# Reading the interface of a minibinder against a bovine Mth938 domain protein

The target was the Mth938 domain-containing protein of Bos taurus: MSSPEIASLSWGQMKVQGSTKIYKDCKVWPGGSRDWDWRETGTEHSPGVQPADVEEVVEKGVQILVIGRGMSEALKVPPSTVEYLKKKGIDVRVLQTEQAVKEYNALATQGIRVGGVFHSTC

The starting design was a helical minibinder of 72 residues: SNITPEQLMRIMMKYFTPDKVDRMFDILFEAGFEEMGREEFERALRRAVKEVGVDEEDERGFREALRVQFNQ

Folding the sequences together gives this model.
């Protein structure tokens, strides 16, 4: 399964190739996407993205995981989450969400098994 | 004139924590704030402020910043 491209990004809205949903926060992996619901893990902007937030994408088998940390970079990514991904042998890219989408799409177009979690508000 | 999602969020971020900004934004966006008139916007804003529970001083500053934005 190939990584779907992110078809559009604007403040508070994302569309992913192959999905009819409009996401505010989304998880994306080779072959799929779904809502990233922060209530499932108890995530808040600080201390930020937890290992539990990326675990599902990791289990799909990715080489690179891109984290979009918000349009204004308000979402933190603590060292524990970065270390979790490193232990799994996954290259992590933490970026402002516009740049994260560009990086993700470039990797997906190259045929790399790239996944991501993206926050499209602050 | 109408306020864009970006403009609204940038003003809210001056006064509220990021989690409160996101919660308020969700309420206003679901209500269609980009397309509503000012009276409807004010009602939706009062609802969002009440539901999220923001500090009175922060709300006062935010409303003044909005007033300035709408007068441009």

All structures and binding effects described here came from calculation, with none measured in the laboratory.

Two binder helices formed the starting interface. On helix 1, E6 and M9 lay against target W11, M9 also reached target T121, and M13 met target S72 and C122. On helix 2, P18, D19 and D22 gathered around target H45, while V21, F25, D26 and F29 touched target C122, T121, K24 and Q13, respectively. Each variant was compared with the parent sequence, meaning the best design up to that point, and all substitutions were in the binder.

## Helix 2 and the target loop around H45

The first variant combined M to V at position 9 with D to N at position 19, and it was a poorer predicted binder. The shorter valine kept target W11 but no longer reached T121. Asparagine preserved the hydrogen bonds to target H45 and removed a negative charge beside target E44. That looks favorable on paper, but the two substitutions could not be judged separately.

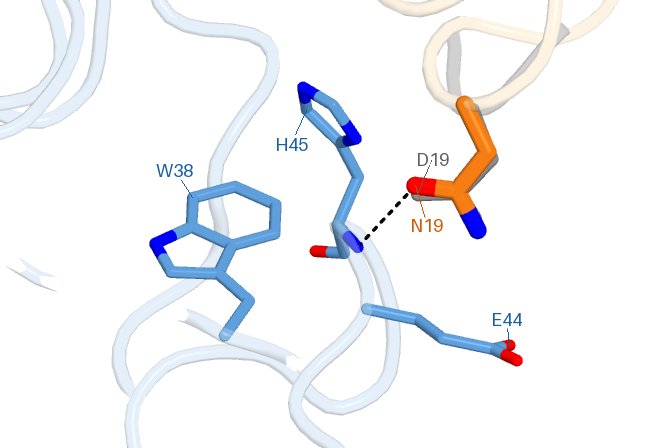
D to N at position 19, with the old side chain in gray, the new one in orange and target W38, E44 and H45 in blue. Only one of the repeated predictions is pictured each time, with dashes for its possible hydrogen bonds; the description keeps to bonds found in a majority of the models.

With D to H at position 19 alone, predicted binding was much weaker. Aspartate had rested against target E44 and hydrogen-bonded to both the backbone and side chain of target H45, whereas histidine only grazed H45. The bulkier ring probably could not reproduce the geometry of the small carboxylate.

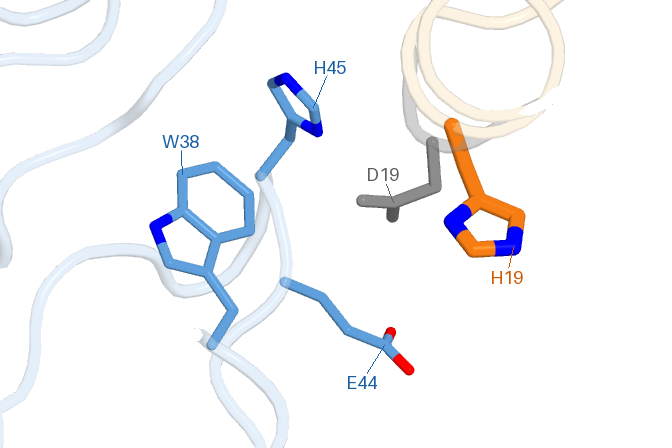
D to H at position 19, beside target W38, E44 and H45.

Changing D to Y at position 22 was predicted to be neutral. Aspartate's hydrogen bonds to target H45, H119 and T121 gave way to one with target D25, and the ring settled against D25, W38, H45 and H119. Broader packing may have compensated for the lost polar contacts. The parent sequence stayed the same.

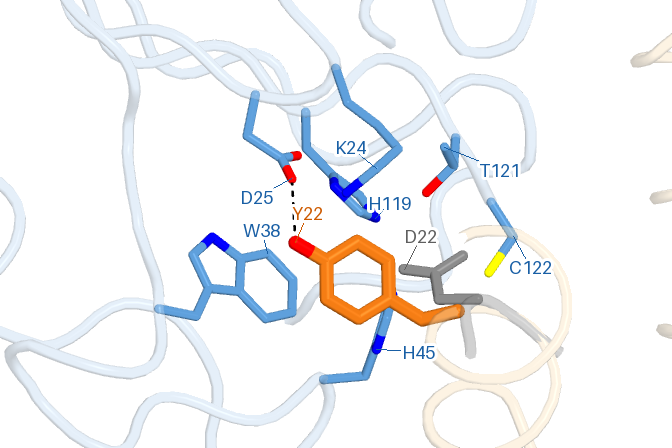
D to Y at position 22, among target K24, D25, W38, H45, H119, T121 and C122.

Pairing D to S at position 19 with F to T at position 29 was predicted to be harmful. Serine lost the hydrogen bonds to target H45, and threonine gave up the phenylalanine's contact with target Q13. Binder D22 and D26 gained salt bridges to target K24, apparently too little to offset losses at both ends of helix 2.

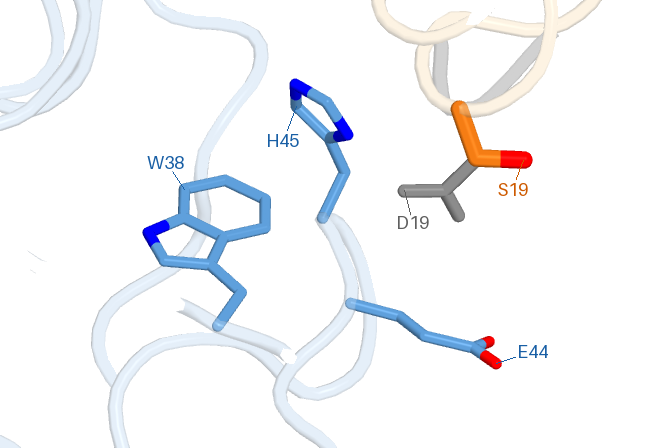
D to S at position 19, with target W38, E44 and H45.

## The two helices across target W11, A74 and C122

A variant carrying M to A at position 9, M to I at position 13, and F to L at positions 29 and 70 left predicted binding about the same and was not kept. A9 still touched target W11, but I13 only brushed target C122, and L29 scarcely reached target G12 and Q13. Position 70, on helix 4, lay outside the interface. The thinner packing does not explain the tolerance, though a new salt bridge from binder D22 to target K24 may have helped.

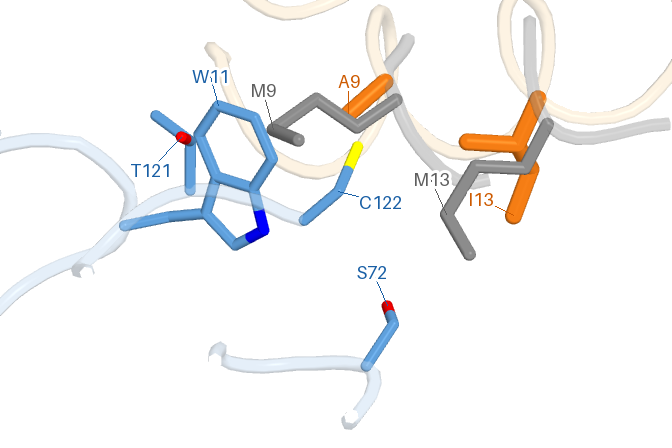
M to A at position 9 and M to I at position 13, with target W11, S72, T121 and C122.

Substituting P to F at position 18 and D to S at position 19 gave a far poorer predicted binder. Proline had fitted against target H45 and A74, next to the hydrogen-bonding aspartate. The variant could not be placed reliably on the target, so its contacts are unknown. Adding bulk while removing the neighboring carboxylate plausibly disrupted this patch.

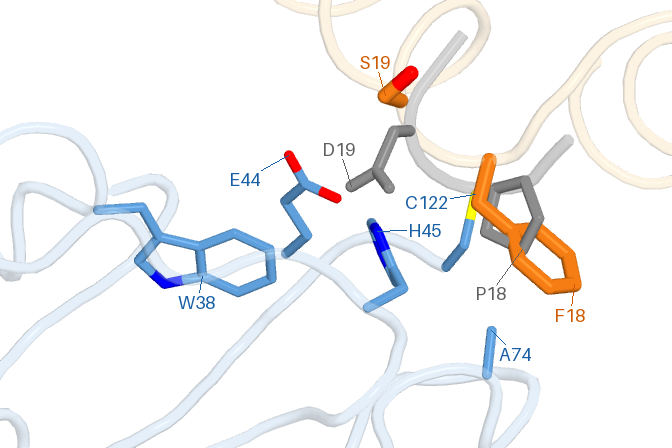
P to F at position 18 and D to S at position 19, with target W38, E44, H45, A74 and C122.

Predicted binding was probably weaker after R to M at position 10. Arginine had only skimmed target W11 and S72, and methionine made no lasting contact. Binder M9 shifted toward target S72, and both M9 and F25 lost target T121, so any cost may have been indirect.

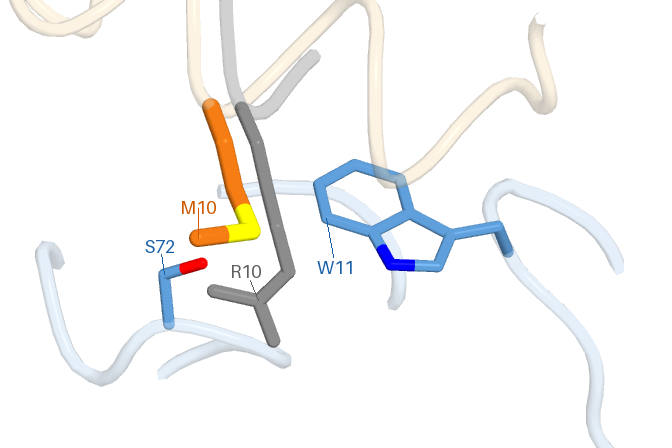
R to M at position 10, near target W11 and S72.

M to N at position 9 was predicted to be beneficial, and this variant became the parent sequence. Asparagine stayed against target W11 and exchanged packing on target T121 for a hydrogen bond to target S72. Elsewhere, binder D22 gained a salt bridge to target K24. An amide can lie against an aromatic ring while bonding to a hydroxyl, which may have suited this partly polar site.

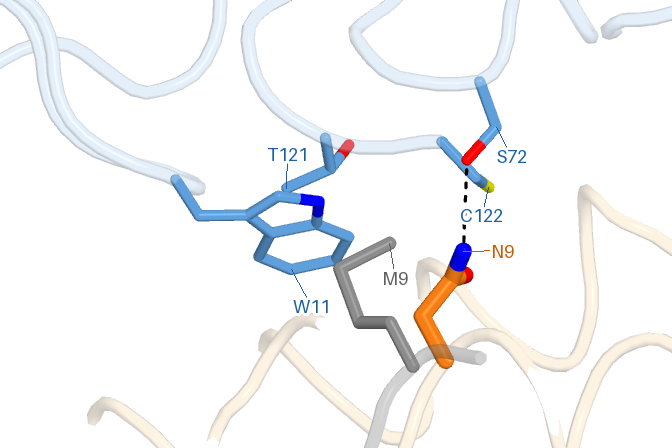
M to N at position 9, with target W11, S72, T121 and C122.

The next variant combined N to I at position 2, N to F at position 9, V to A at position 21 and A to L at position 44, and was a slightly better predicted binder. Phenylalanine gave up the hydrogen bond to target S72 but spanned target W11, T121 and C122. A21 lost valine's contact with C122, while positions 2 and 44 had no stable target contact before or after. The ring's wider reach may have contributed, though its effect was not isolated. All four substitutions were carried forward.

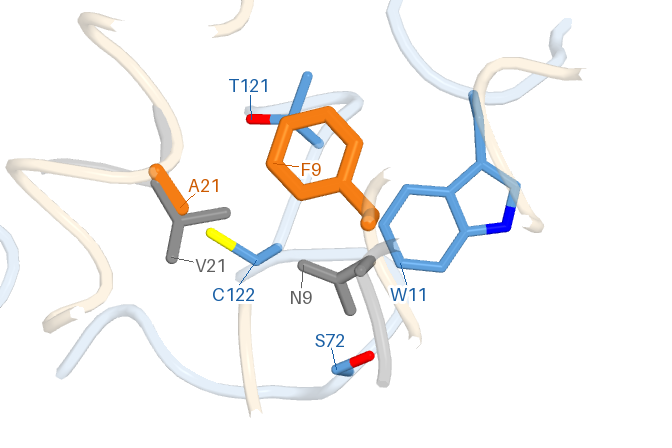
N to F at position 9 and V to A at position 21, with target W11, S72, T121 and C122.

Together, E to Y at position 6, P to H at position 18, and D to H at positions 19 and 22 were predicted to be strongly deleterious. In the parent sequence, E6 lay on target W11, the other three surrounded target H45, and D22 also paired with target K24. No dependable arrangement emerged for the variant. Crowding histidines around H45 while removing both carboxylates is a possible cause.

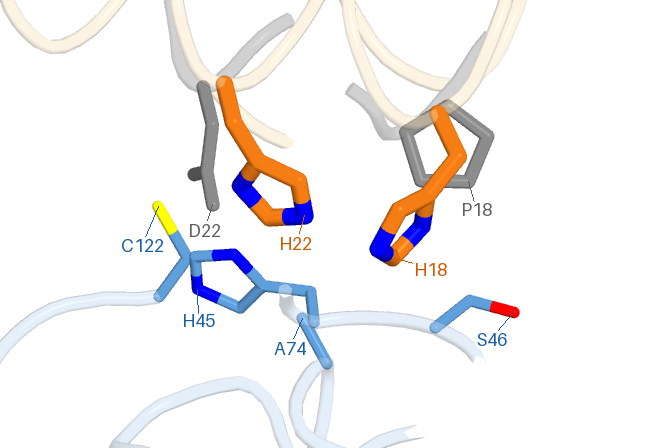
D to H at position 22 and P to H at position 18, with the old binder overlaid on the new pose beside target H45, S46, A74 and C122.

On its own, F to Q at position 9 was predicted to be harmless. Glutamine covered target W11, T121 and C122 as the ring had, and added hydrogen bonds to W11 and the backbone of C122. This suggests that the site did not require an aromatic residue. With no clear gain, F9 stayed in the parent sequence.

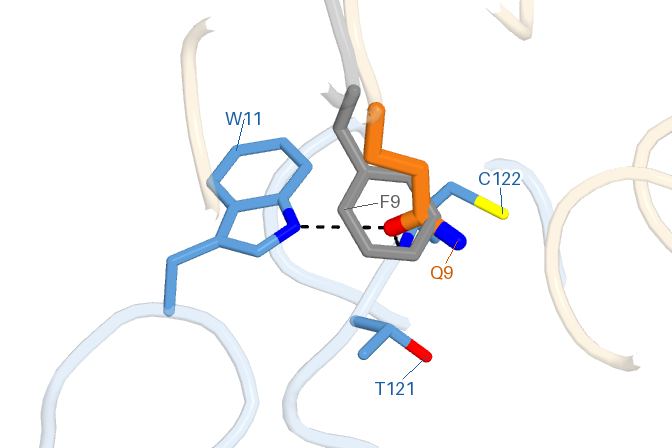
F to Q at position 9, with target W11, T121 and C122.

## The supporting helices and the binding face

The variant with L to I at position 45 and R to M at position 63 was expected to be a stronger binder, and it became the parent sequence. These positions, on helices 3 and 4, made no persistent target contact in either form. Binder P18 gained contact with target C122, while D22 and F25 lost packing on target H45 and T121, respectively. These shifts do not explain the gain, which might reflect how the binder's helices settled together.

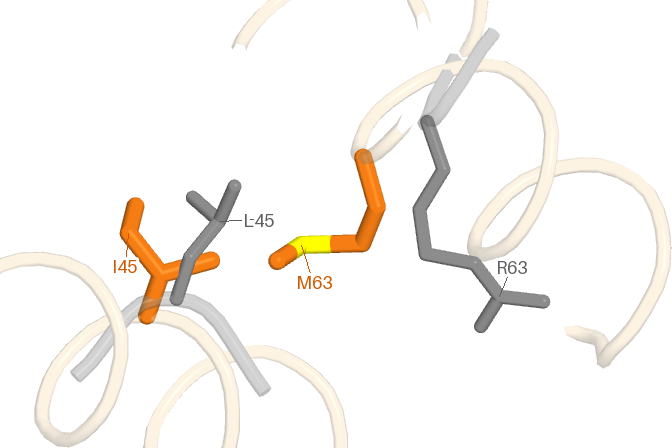
L to I at position 45 and R to M at position 63, with no target residue near enough to draw.

Combining F to M at position 9 with D to N at position 19 made predicted binding much weaker. Methionine held target W11 and C122 but lost T121, and asparagine again retained the hydrogen bonds to target H45. A charged acceptor may serve H45 better than a neutral amide does. However, both variants containing N19 also changed position 9 and lost its T121 contact, so the cause remained ambiguous.

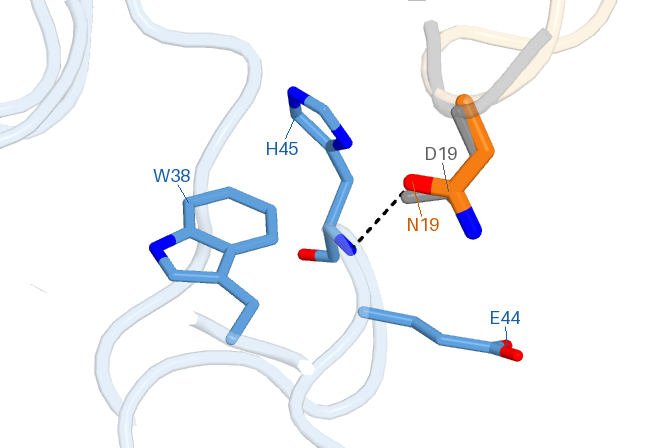
D to N at position 19, alongside target W38, E44 and H45.

F to D at position 9, M to I at position 13, F to Q at position 29 and F to H at position 62 were jointly predicted to be very harmful. D9 touched target W11 and hydrogen-bonded to target S72, as asparagine once had, but brought a charge and lost the ring's reach to T121 and C122. I13 and Q29 kept only glancing contacts with target C122 and Q13, respectively. Position 62 lay off the interface, where histidine might have disturbed the binder's own packing.

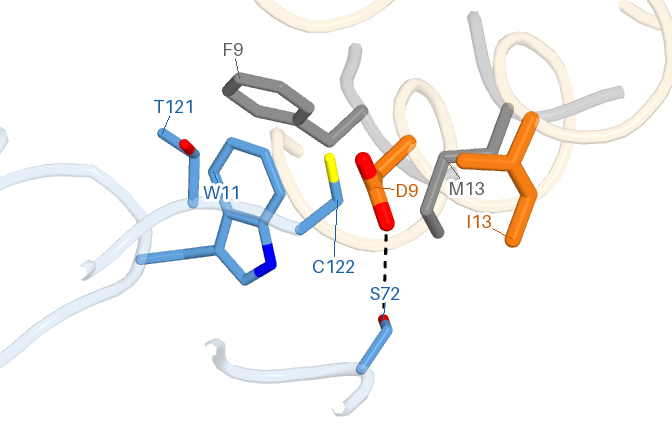
F to D at position 9 and M to I at position 13, with target W11, S72, T121 and C122.

## The rim at target W11 and Q13

Predicted binding hardly changed with P to A at position 5, F to L at position 29, E to K at position 30 and E to Q at position 34. Alanine touched target W11 as proline had, while L29 and Q34 fell out of contact with target Q13. Position 30 engaged the target with neither charge. This edge of the interface appeared permissive, and the parent sequence was retained.

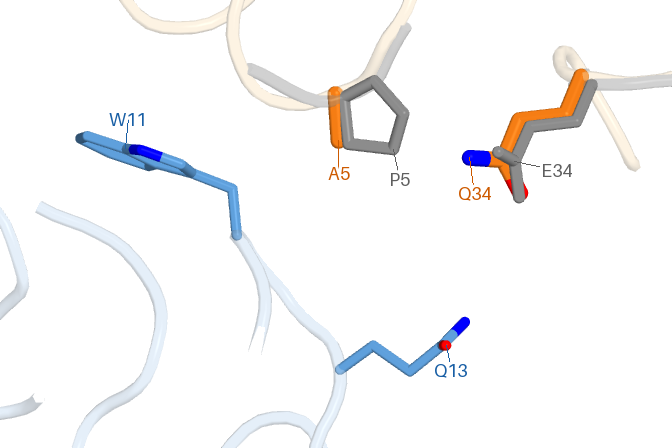
P to A at position 5 and E to Q at position 34, with target W11 and Q13.

## The surface around target S72 and A74

The single substitution M to L at position 13 produced a poorer predicted binder. Methionine had stretched across target W11, S72 and C122, whereas leucine reached only C122. Both are hydrophobic, so the long, flexible chain probably mattered in this parent sequence. Isoleucine had been tolerated in the starting design alongside other changes, suggesting that the preference depended on context.

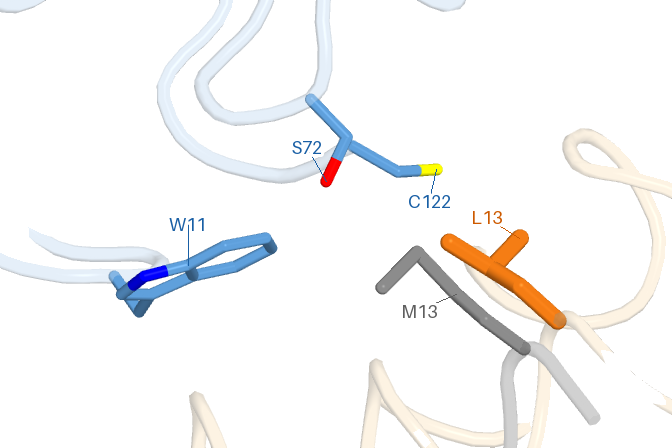
M to L at position 13, with target W11, S72 and C122.

With F to M at position 9 and M to H at position 13, the design was expected to be a much weaker binder. Histidine hydrogen-bonded to target S72 and kept C122 but lost W11, and M9 again missed target T121. Binder D22 gained hydrogen bonds to target H45 and H119, yet the added polar contacts apparently could not replace the packing lost along helix 1.

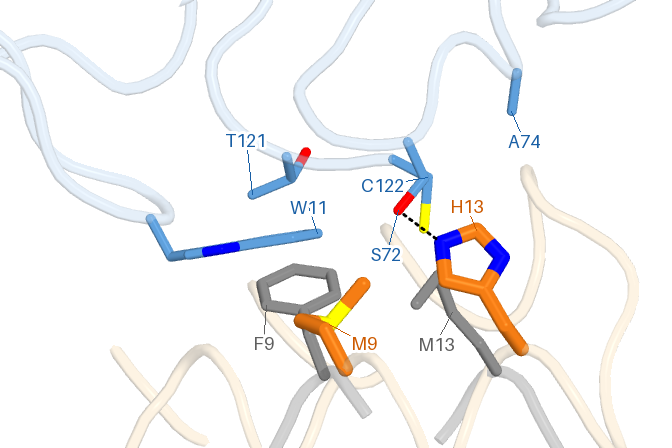
M to H at position 13 and F to M at position 9, with target W11, S72, A74, T121 and C122.

P to T at position 18 was predicted to be neutral and was not adopted. Threonine kept target H45 but lost proline's contacts with target A74 and C122. Binder R23 came to rest against target R39 despite their shared positive charge. The contacts do not readily explain the tolerance, but proline itself seemed dispensable.

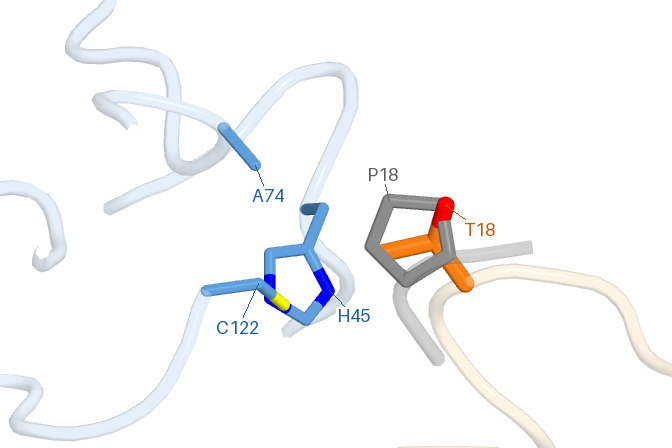
P to T at position 18, with target H45, A74 and C122.

## The interface as a whole

The best design overall was the variant that introduced I45 and M63, a far better predicted binder than the start, with a confidently modelled interface. It carried N to I at position 2, M to F at position 9, V to A at position 21, A to L at position 44, L to I at position 45 and R to M at position 63.

Its sequence was: SIITPEQLFRIMMKYFTPDKADRMFDILFEAGFEEMGREEFERLIRRAVKEVGVDEEDERGFMEALRVQFNQ

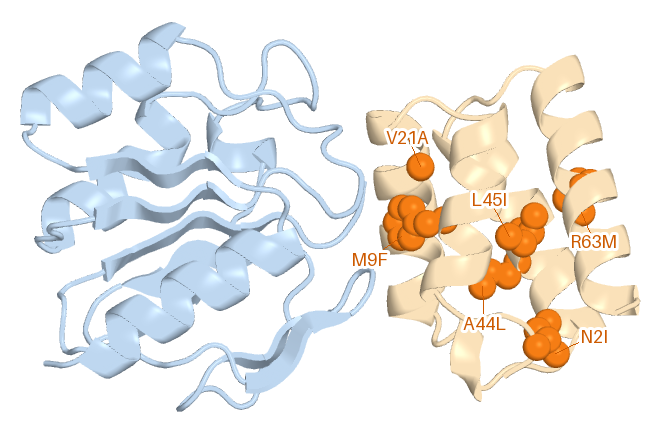
The whole final complex, with the target in pale blue, the binder in pale orange and side chains that differ from the start as orange spheres.

On helix 1, the predictions favored side chains that cover target W11 and its neighbors. At binder position 9, phenylalanine and glutamine served about equally, both reaching target T121 and C122, and asparagine was preferred to methionine. At position 13, they favored flexible methionine over leucine for bridging target W11, S72 and C122.

On helix 2, the predictions favored keeping aspartate at position 19, hydrogen-bonded to target H45, despite the nearby negative charge of target E44. Every variant that replaced it was a poorer predicted binder, although only histidine was tested alone. Position 18 accepted compact proline or threonine, and position 22 accepted aspartate or tyrosine. Binder F25 against target G12 and K24, and the salt bridge from binder D26 to K24, completed this face but were never varied.

The rim near target Q13 appeared to leave room for change, and the predictions favored the I45 and M63 pair even without direct contact. They argued against crowding rings into positions 18 and 19, and against giving up helix 1 packing merely to add a hydrogen bond.